The binder covered a patch of β-strands and adjoining loops on the sHSP domain of the mitochondrial 26.5 kDa heat shock protein of Arabidopsis thaliana. The patch had a hydrophobic centre bordered by acidic side chains and exposed backbone. All structures and binding changes here came from computation on predicted interfaces, not from measurement.

Target sequence: IFDNFNVNPFQLMGQVKEQDDCYKLRYEVPGLTKEDVKITVNDGILTIKGDHKAEEEKGSPEEDEYWSSKSYGYYNTSLSLPDDAKVEDIKAELKNGVLNLVIPRTEKPKKNVQEISVE

Starting antibody Fv: VH: QVQLVQSGAEVKKPGSSVKVSCKASGGSLSGYGVNWVRQAPGQGLEWMGGILVRLDTTNYAQKFQGRVTITADKSTSTAYMELSSLRSEDTAVYYCARTLPFTPPGKYIFSVWGQGTTVTVSS VL: QSVLTQPPSASGTPGQRVTISCSGSSSNIGAGGVNWYQQLPGTAPKLLIYDNRLRHSGVPDRFSGSKSGTSASLAISGLQSEDEADYYCAAADSITGAAVFGGGIKLTVL

Structure prediction before any mutation:
Amino acid sequence: IFDNFNVNPFQLMGQVKEQDDCYKLRYEVPGLTKEDVKITVNDGILTIKGDHKAEEEKGSPEEDEYWSSKSYGYYNTSLSLPDDAKVEDIKAELKNGVLNLVIPRTEKPKKNVQEISVE
Amino acid sequence: QVQLVQSGAEVKKPGSSVKVSCKASGGSLSGYGVNWVRQAPGQGLEWMGGILVRLDTTNYAQKFQGRVTITADKSTSTAYMELSSLRSEDTAVYYCARTLPFTPPGKYIFSVWGQGTTVTVSS
Amino acid sequence: QSVLTQPPSASGTPGQRVTISCSGSSSNIGAGGVNWYQQLPGTAPKLLIYDNRLRHSGVPDRFSGSKSGTSASLAISGLQSEDEADYYCAAADSITGAAVFGGGIKLTVL
């Protein structure tokens, strides 16, 4: 969207799972190759862009995960990163029309709580 | 893991304002949306508005437009909701809620909730 | 009143499966994901299900969600006494950009 001055052409279905040690993002991007997708991080913003022309259906109509994808021009999704995201360790894989990101989390700093010995 | 701790109960007169705080403990608010949802006695949940903290972008329910102001202080990991021109029907429990991480603008998945702040408006 | 419509109450007995419904429109449930919240008496709401069917961390798999068109359902299998609570569906409205809730449904476990 940002690259096209308020153009809102496409919605990409995304799913997020928050786990203790990582965040997992899953996007169905049928017909896209690795070369069609750009993933960048700038100033705490994760941006996923894709450029493809395709018309596909995934699943069957009676299933919860049924969807159809019509993509013309740009996908452009921007997401704010949590402070505990290890940006340098983000892994992305596009396989069988599914883009998966795994974003490791930093360990939380321990609180400065100390037990005082009673003597 | 993360907790949202809200300020204490308040009793207010009609025409006044209230400002409720919501502090993140064991985490931060940066990179998240913080939203305010109220619940009048015996009633359901009502979204008032929210802020995308990193972007400092607010969105308010039309019902509260002009009376509600939502802000956040990144340095203290605290969000605030101020509701002005209070009326008796504003008596409610006010909740803050933080979105699931990586929630895009215009999507509202409230994964962590504060304990609630009771605001009573009476003469 | 509420943008999303839920029946006011439901009941079941321990061990049964209950289904809680939620109706919306093309601009909310039809346009995006449905989330479900549980509110135990005197407590803050708790996220159960998001994006129609994804369970939040720590939520037992006997809670499941689904969506068809502009309607959504939360199913609770193996009903337990601690499931007695109010349940809210929620979504975003694509026209206004607002969060919207159902009116809530009180589930009684007999």

Numbering runs sequentially along each chain, not by an antibody scheme. At the start, heavy-chain F102 in CDR-H3 sat among target V16, Y23, L25, L79, L81, P82 and I103, flanked by heavy-chain L100, P101 and P104. On one side, heavy-chain S28 and R54 engaged target D83. On the other, light-chain Y50 hydrogen-bonded to the backbone of target V16, and light-chain L54 lay against target Q15. Each candidate was made from the best design so far, its parent, and compared with it.

## Candidate 1: CDR-H2

The substitution L to F at heavy-chain position 55 was predicted to be advantageous. The leucine had only grazed target I45 and S80, whereas the phenylalanine rested against I45. In this pose, the larger ring probably reached hydrophobic surface that leucine could not. This candidate became the parent.

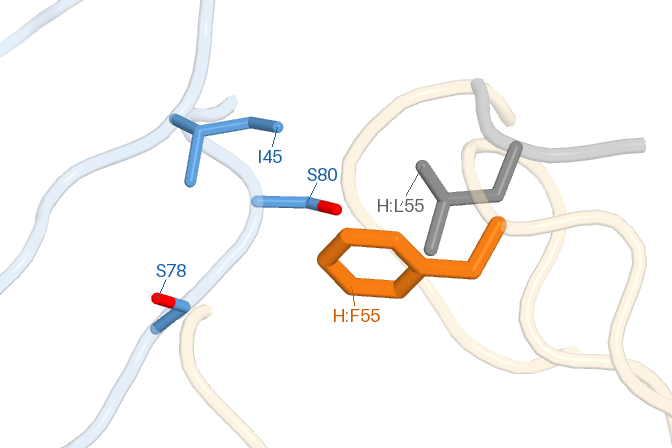
Heavy-chain L to F at position 55, with the old side chain gray, the new one orange, and target I45, S78 and S80 blue. Only one of the repeated predictions is pictured each time, with dashes for its possible hydrogen bonds; some don't hold up in repeat predictions, and the text doesn't count them.

## Candidate 2: CDR-H3

With K to R at heavy-chain position 107, predicted affinity was essentially unchanged. The lysine had hydrogen-bonded to the backbone of target G14, while the arginine kept the charge but merely brushed M13 and G14. That bond appeared dispensable, and the parent was retained.

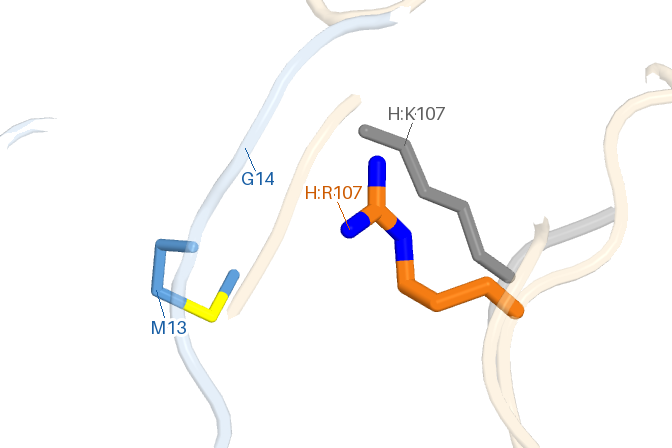
Heavy-chain K to R at position 107, beside target M13 and G14.

## Candidate 3: CDR-H2

Changing T to K at heavy-chain position 57 was predicted to be tolerated, without a gain. Neither residue made steady contact with the target, so the added charge had no evident partner. The substitution was not kept.

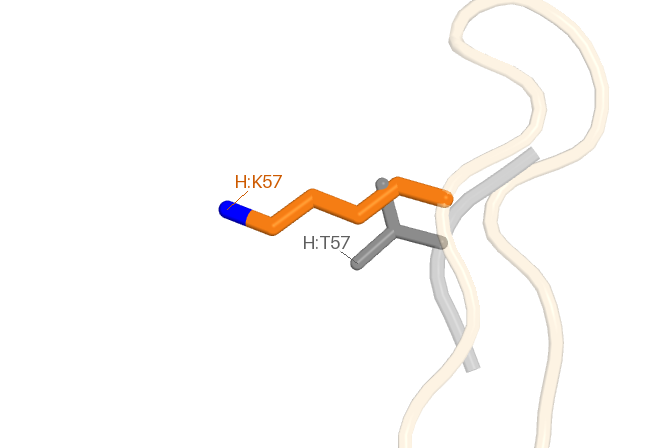
Heavy-chain T to K at position 57, with no target residue near enough to draw.

## Candidate 4: CDR-H3, L2 and L3

Three substitutions came together: K to R at heavy-chain position 107, L to F at light-chain position 54, and A to E at light-chain position 98. Predicted affinity rose, and all three passed into the new parent.

Light-chain F54 in CDR-L2 covered target G14 as well as Q15, plausibly because glycine leaves backbone open to a flat ring. Heavy-chain R107 gave up the lysine's hydrogen bond, and light-chain E98 had no steady contact. The pose also shifted: light-chain D51 met target M13 and light-chain R53 formed a salt bridge with target E28, while heavy-chain P101 drew away from target E18 and P82. No single substitution could be credited.

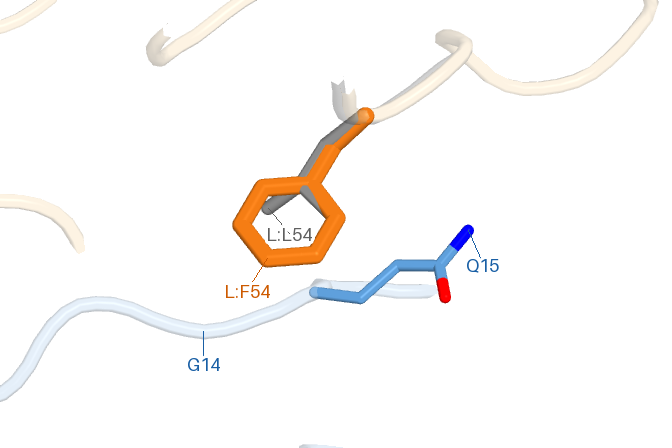
Light-chain L to F at position 54 near target G14 and Q15, with the old binder laid onto the new pose.

## Candidate 5: CDR-H2 and H3

The heavy chain received F to I at position 55, T to K at position 57 and S to A at position 111. Predicted affinity was probably lower, and the parent stayed. Heavy-chain I55 lay on target F2 and D3 instead of I45, heavy-chain K57 hydrogen-bonded to the backbone of target D3, and position 111 remained out of contact. These changes did not single out a cause.

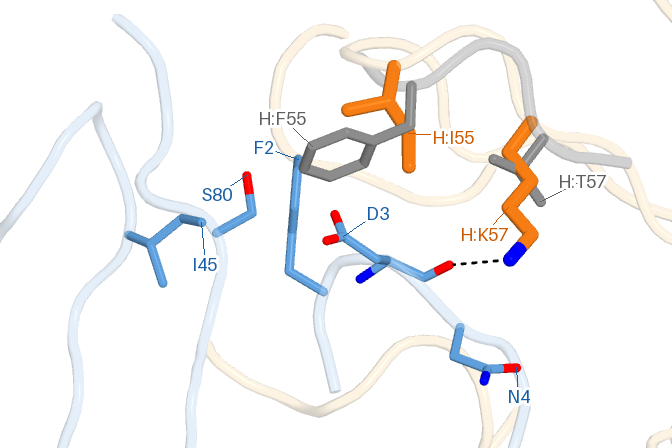
Heavy-chain F to I at position 55 and T to K at position 57, with target F2, D3, N4 and I45.

## Candidate 6: CDR-L2

Predicted affinity held level with S to Y at light-chain position 57. Despite its greater reach, the tyrosine found no lasting contact with the target, just as the serine had found none. It was not carried forward.

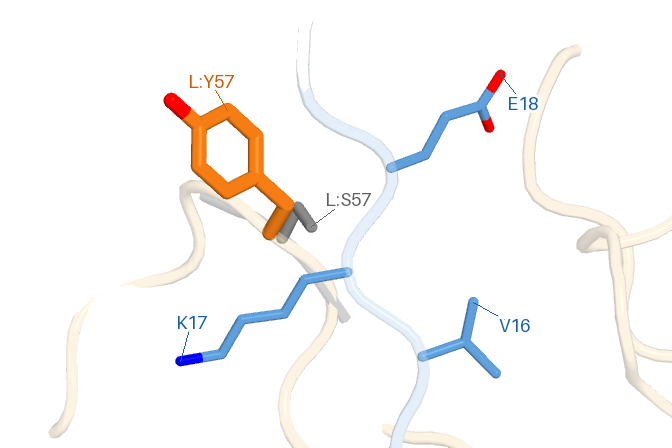
Light-chain S to Y at position 57, with target V16, K17 and E18.

## Candidate 7: CDR-L2

The substitution F to T at light-chain position 54 was predicted to destabilize the complex severely. The threonine touched target K17 in place of G14 and Q15, and the pose shifted. Light-chain D51 lost target M13, light-chain R53 lost its salt bridge to target E28, and heavy-chain P104 left target L79. The ring may have held this edge of the interface in a way that a short, polar side chain could not. The parent kept its phenylalanine.

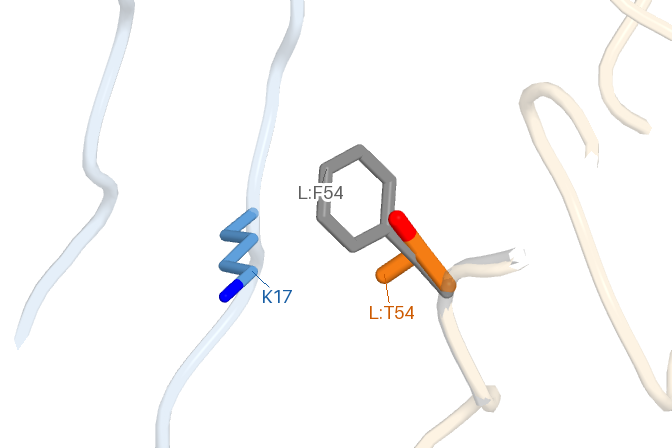
Light-chain F to T at position 54 near target K17, with the old binder laid onto the new pose.

## Candidate 8: CDR-L3

Changing G to R at light-chain position 97 was predicted to be neutral. Where the glycine had no steady contact, the arginine formed a salt bridge with target D3 and a hydrogen bond with N6. The cost of desolvating and ordering these flexible partners may have offset the new bonds. The parent was unchanged.

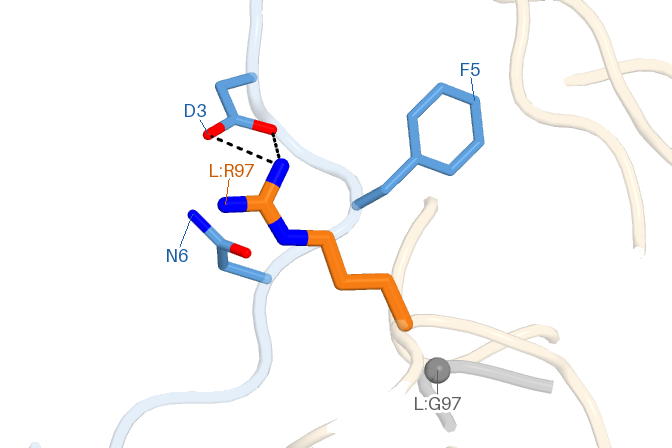
Light-chain G to R at position 97, with target D3, F5 and N6.

## Candidate 9: CDR-H2, framework and CDR-L2

This candidate combined F to H at heavy-chain position 55 with Y to F at light-chain position 50 and R to H at light-chain position 53. The set was predicted to be tolerated but was not adopted.

Heavy-chain H55 lay against target D3 instead of I45. Light-chain F50, in the framework, still rested on target Q15 but lacked the hydroxyl to bond with the V16 backbone, and light-chain H53 lost the salt bridge to target E28. Either those polar links contributed little, or new contacts compensated, such as a hydrogen bond from the light-chain R55 backbone to target Q15.

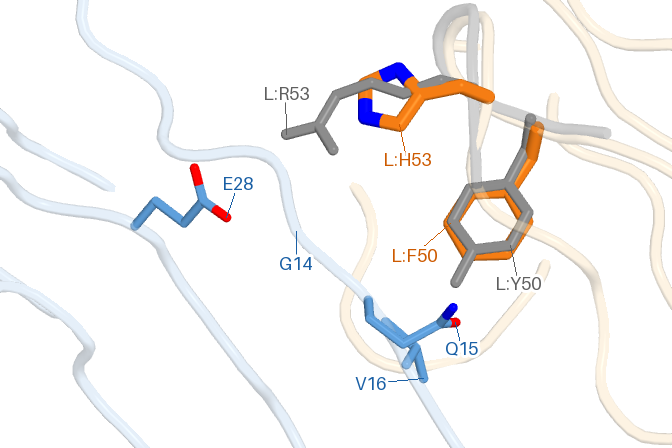
Light-chain Y to F at position 50 and R to H at position 53, with target G14, Q15, V16 and E28.

## Candidate 10: CDR-H2

With F to V at heavy-chain position 55, predicted affinity hardly moved, and the parent stood. The valine lost the contact with target I45 and made no steady replacement. The ring favored in candidate 1 apparently mattered less here, perhaps because the pose had since shifted.

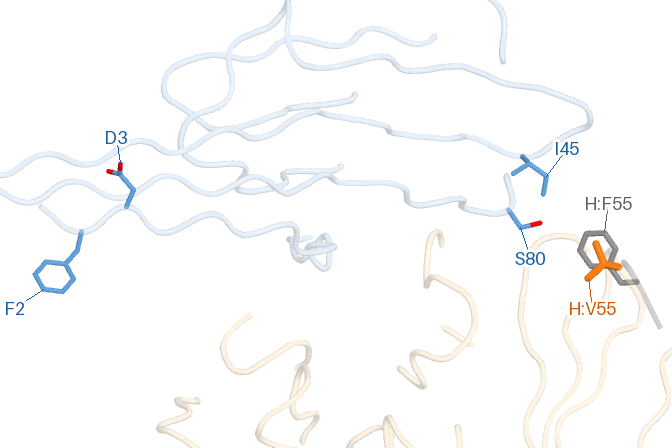
Heavy-chain F to V at position 55, with target F2, D3, I45 and S80.

## Candidate 11: CDR-H3

The substitution G to N at heavy-chain position 106 was predicted neither to stabilize nor to destabilize the complex. Unlike the glycine, the asparagine engaged the target, lying against F5 and N6 and hydrogen-bonding to Q11 and the N6 backbone. However, heavy-chain L100, P101 and P104 came away from target V16, Y23 and L79, respectively. The loop seemed to trade central packing for peripheral bonds, and the glycine was retained.

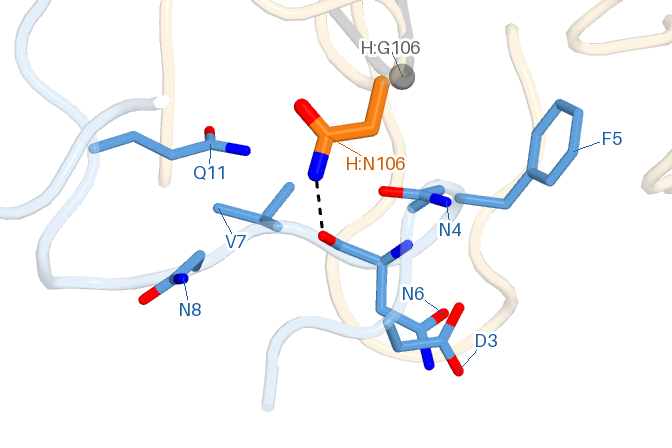
Heavy-chain G to N at position 106, with target residues including F5, N6 and Q11.

## Candidate 12: CDR-H1 and H2

The heavy chain took G to T at position 31, F to N at position 55 and T to K at position 57. Predicted affinity stayed about the same, and none was kept. The threonine and asparagine hydrogen-bonded to the target backbone at L81 and D3, respectively, and the lysine touched target N4. Meanwhile, heavy-chain Y32 left target P82 and heavy-chain P101 left target Y23, which may have cancelled any benefit.

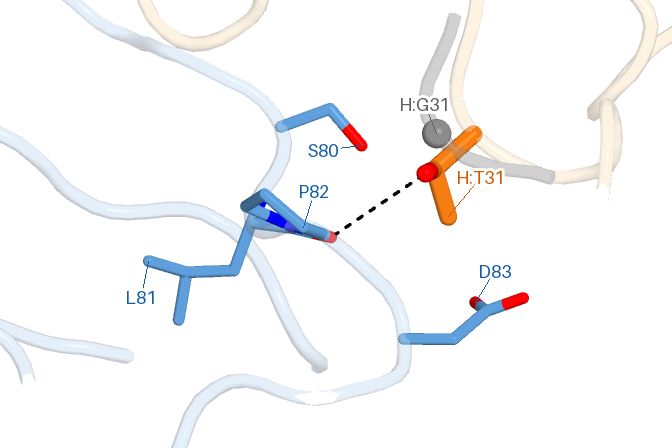
Heavy-chain G to T at position 31, with target S80, L81, P82 and D83.

## Candidate 13: light-chain framework

Changing Y to Q at light-chain position 50 was predicted to be tolerated, leaving the parent in place. The glutamine preserved the contact with target Q15 and the bond to the V16 backbone, and added one to the G14 backbone, although heavy-chain L100 lost target V16. An amide suits exposed backbone, and an aromatic ring seemed unnecessary here.

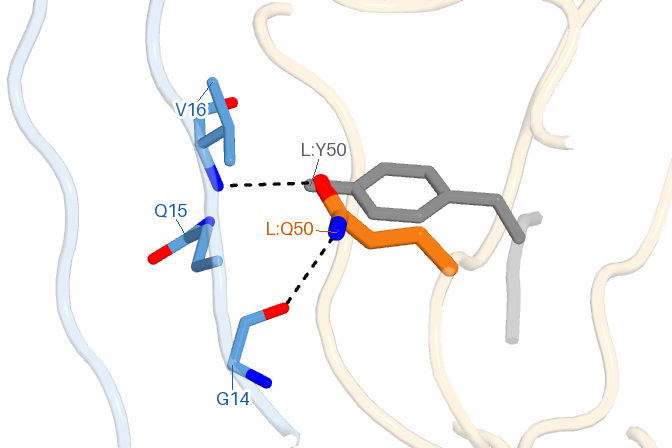
Light-chain Y to Q at position 50, with target G14, Q15 and V16.

## Candidate 14: CDR-L2

The substitution D to W at light-chain position 51 was predicted to stabilize the complex. Both residues lay against target M13, so the likely difference was chemical. A carboxylate is costly to shield from water beside methionine, whereas an indole offers a broad surface that suits its sulfur and nonpolar carbons. Heavy-chain R107 also gained a contact with target V7. This candidate became the parent.

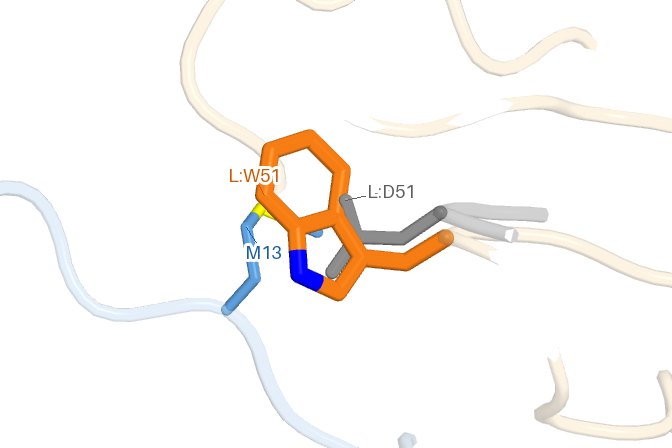
Light-chain D to W at position 51, beside target M13.

## Candidate 15: CDR-H3

With R to G at heavy-chain position 107, predicted affinity fell. The contact with target V7 disappeared, and heavy-chain L52 lost target D3 and N4. Since lysine and arginine had earlier been interchangeable, the position probably benefited from a long side chain, and glycine may also have loosened the loop. The arginine stayed.

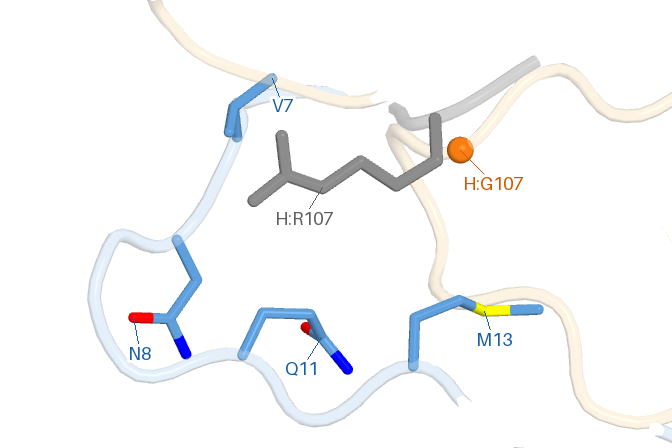
Heavy-chain R to G at position 107, with target V7, N8, Q11 and M13.

## Candidate 16: CDR-H3

Changing P to R at heavy-chain position 101 was predicted to be highly damaging. The proline had only skimmed target V16, E18, Y23 and P82. The arginine made a salt bridge with target E18 and a hydrogen bond with Y23, but approached the like charge of target R105. The pose shifted, and heavy-chain Y32 lost target P82. Proline's value probably lay in its compactness and in shaping the loop beside heavy-chain F102. The parent was retained.

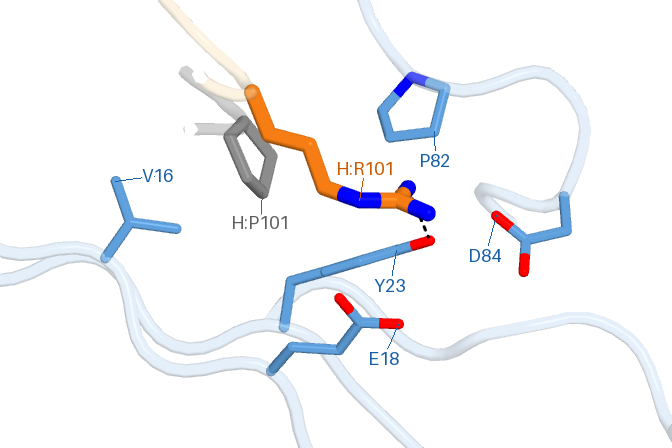
Heavy-chain P to R at position 101, with target V16, E18, Y23 and P82.

## Candidate 17: CDR-H1 and H3

The heavy chain received S to Y at position 28, Y to F at position 32 and T to V at position 103. Predicted affinity was lower, and the set was dropped. Heavy-chain Y28 lay across target D83, D84 and P109 but lacked the serine's hydrogen bond to D83. The phenylalanine still met target P82, and the valine, like the threonine, made only glancing contact. Heavy-chain R54 also lost its bonds to the backbone of target D43 and G44. Each substitution removed or displaced a hydroxyl, but their effects could not be separated.

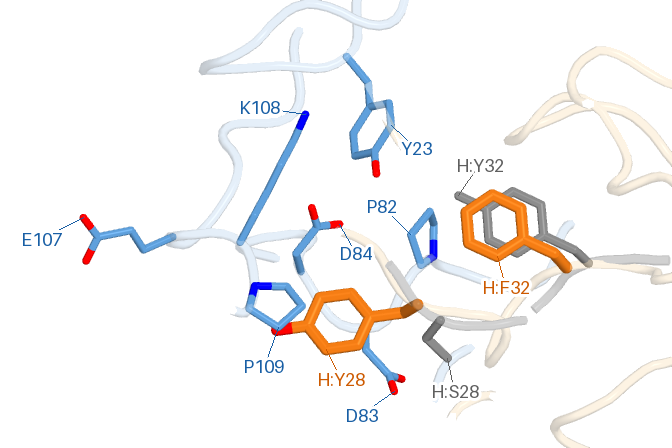
Heavy-chain S to Y at position 28 and Y to F at position 32, with target P82, D83, D84 and P109.

## The final design

Candidate 14 was the best overall, with a confidently modelled interface and far higher predicted affinity than the start. Its substitutions gave heavy-chain F55 and R107 and light-chain W51, F54 and E98.

Final sequence: VH: QVQLVQSGAEVKKPGSSVKVSCKASGGSLSGYGVNWVRQAPGQGLEWMGGILVRFDTTNYAQKFQGRVTITADKSTSTAYMELSSLRSEDTAVYYCARTLPFTPPGRYIFSVWGQGTTVTVSS VL: QSVLTQPPSASGTPGQRVTISCSGSSSNIGAGGVNWYQQLPGTAPKLLIYWNRFRHSGVPDRFSGSKSGTSASLAISGLQSEDEADYYCAAADSITGEAVFGGGIKLTVL

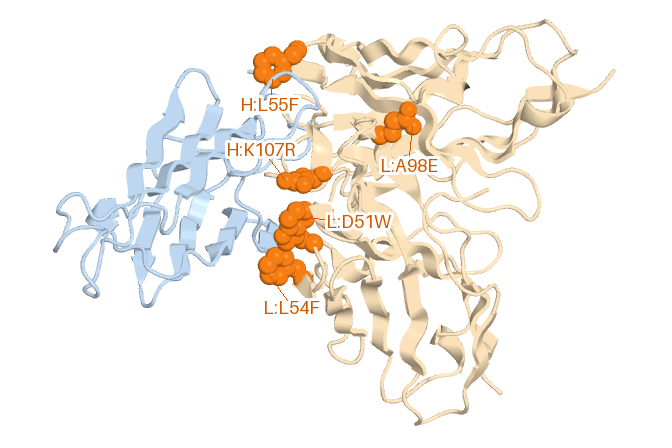
The final complex, with the target pale blue, the binder pale orange and side chains that differ from the start as orange spheres.

## What this target wants

The predictions favored a hydrophobic anchor supported by aromatic packing at the edge. Heavy-chain F102 sat among target V16, Y23, L25, L81, P82 and I103 in both the starting and final designs, although its importance was never tested by substitution. Nearby, the predictions preferred proline at heavy-chain position 101 and a long side chain, lysine or arginine, at position 107. In the light chain, they favored tryptophan at position 51 against target M13 and phenylalanine at position 54 over target G14 and Q15.

Other sites were more permissive. Light-chain position 50 accepted tyrosine or glutamine against the target backbone, and phenylalanine at heavy-chain position 55 helped early but was later replaceable by valine. Added polar bonds to the target's N-terminal loop brought no predicted gain.

The predictions argued against a small polar residue at light-chain position 54, glycine at heavy-chain position 107, and the combined changes at heavy-chain positions 28, 32 and 103. They also strongly disfavored trading heavy-chain P101 for a long, charged side chain, even one that formed a salt bridge.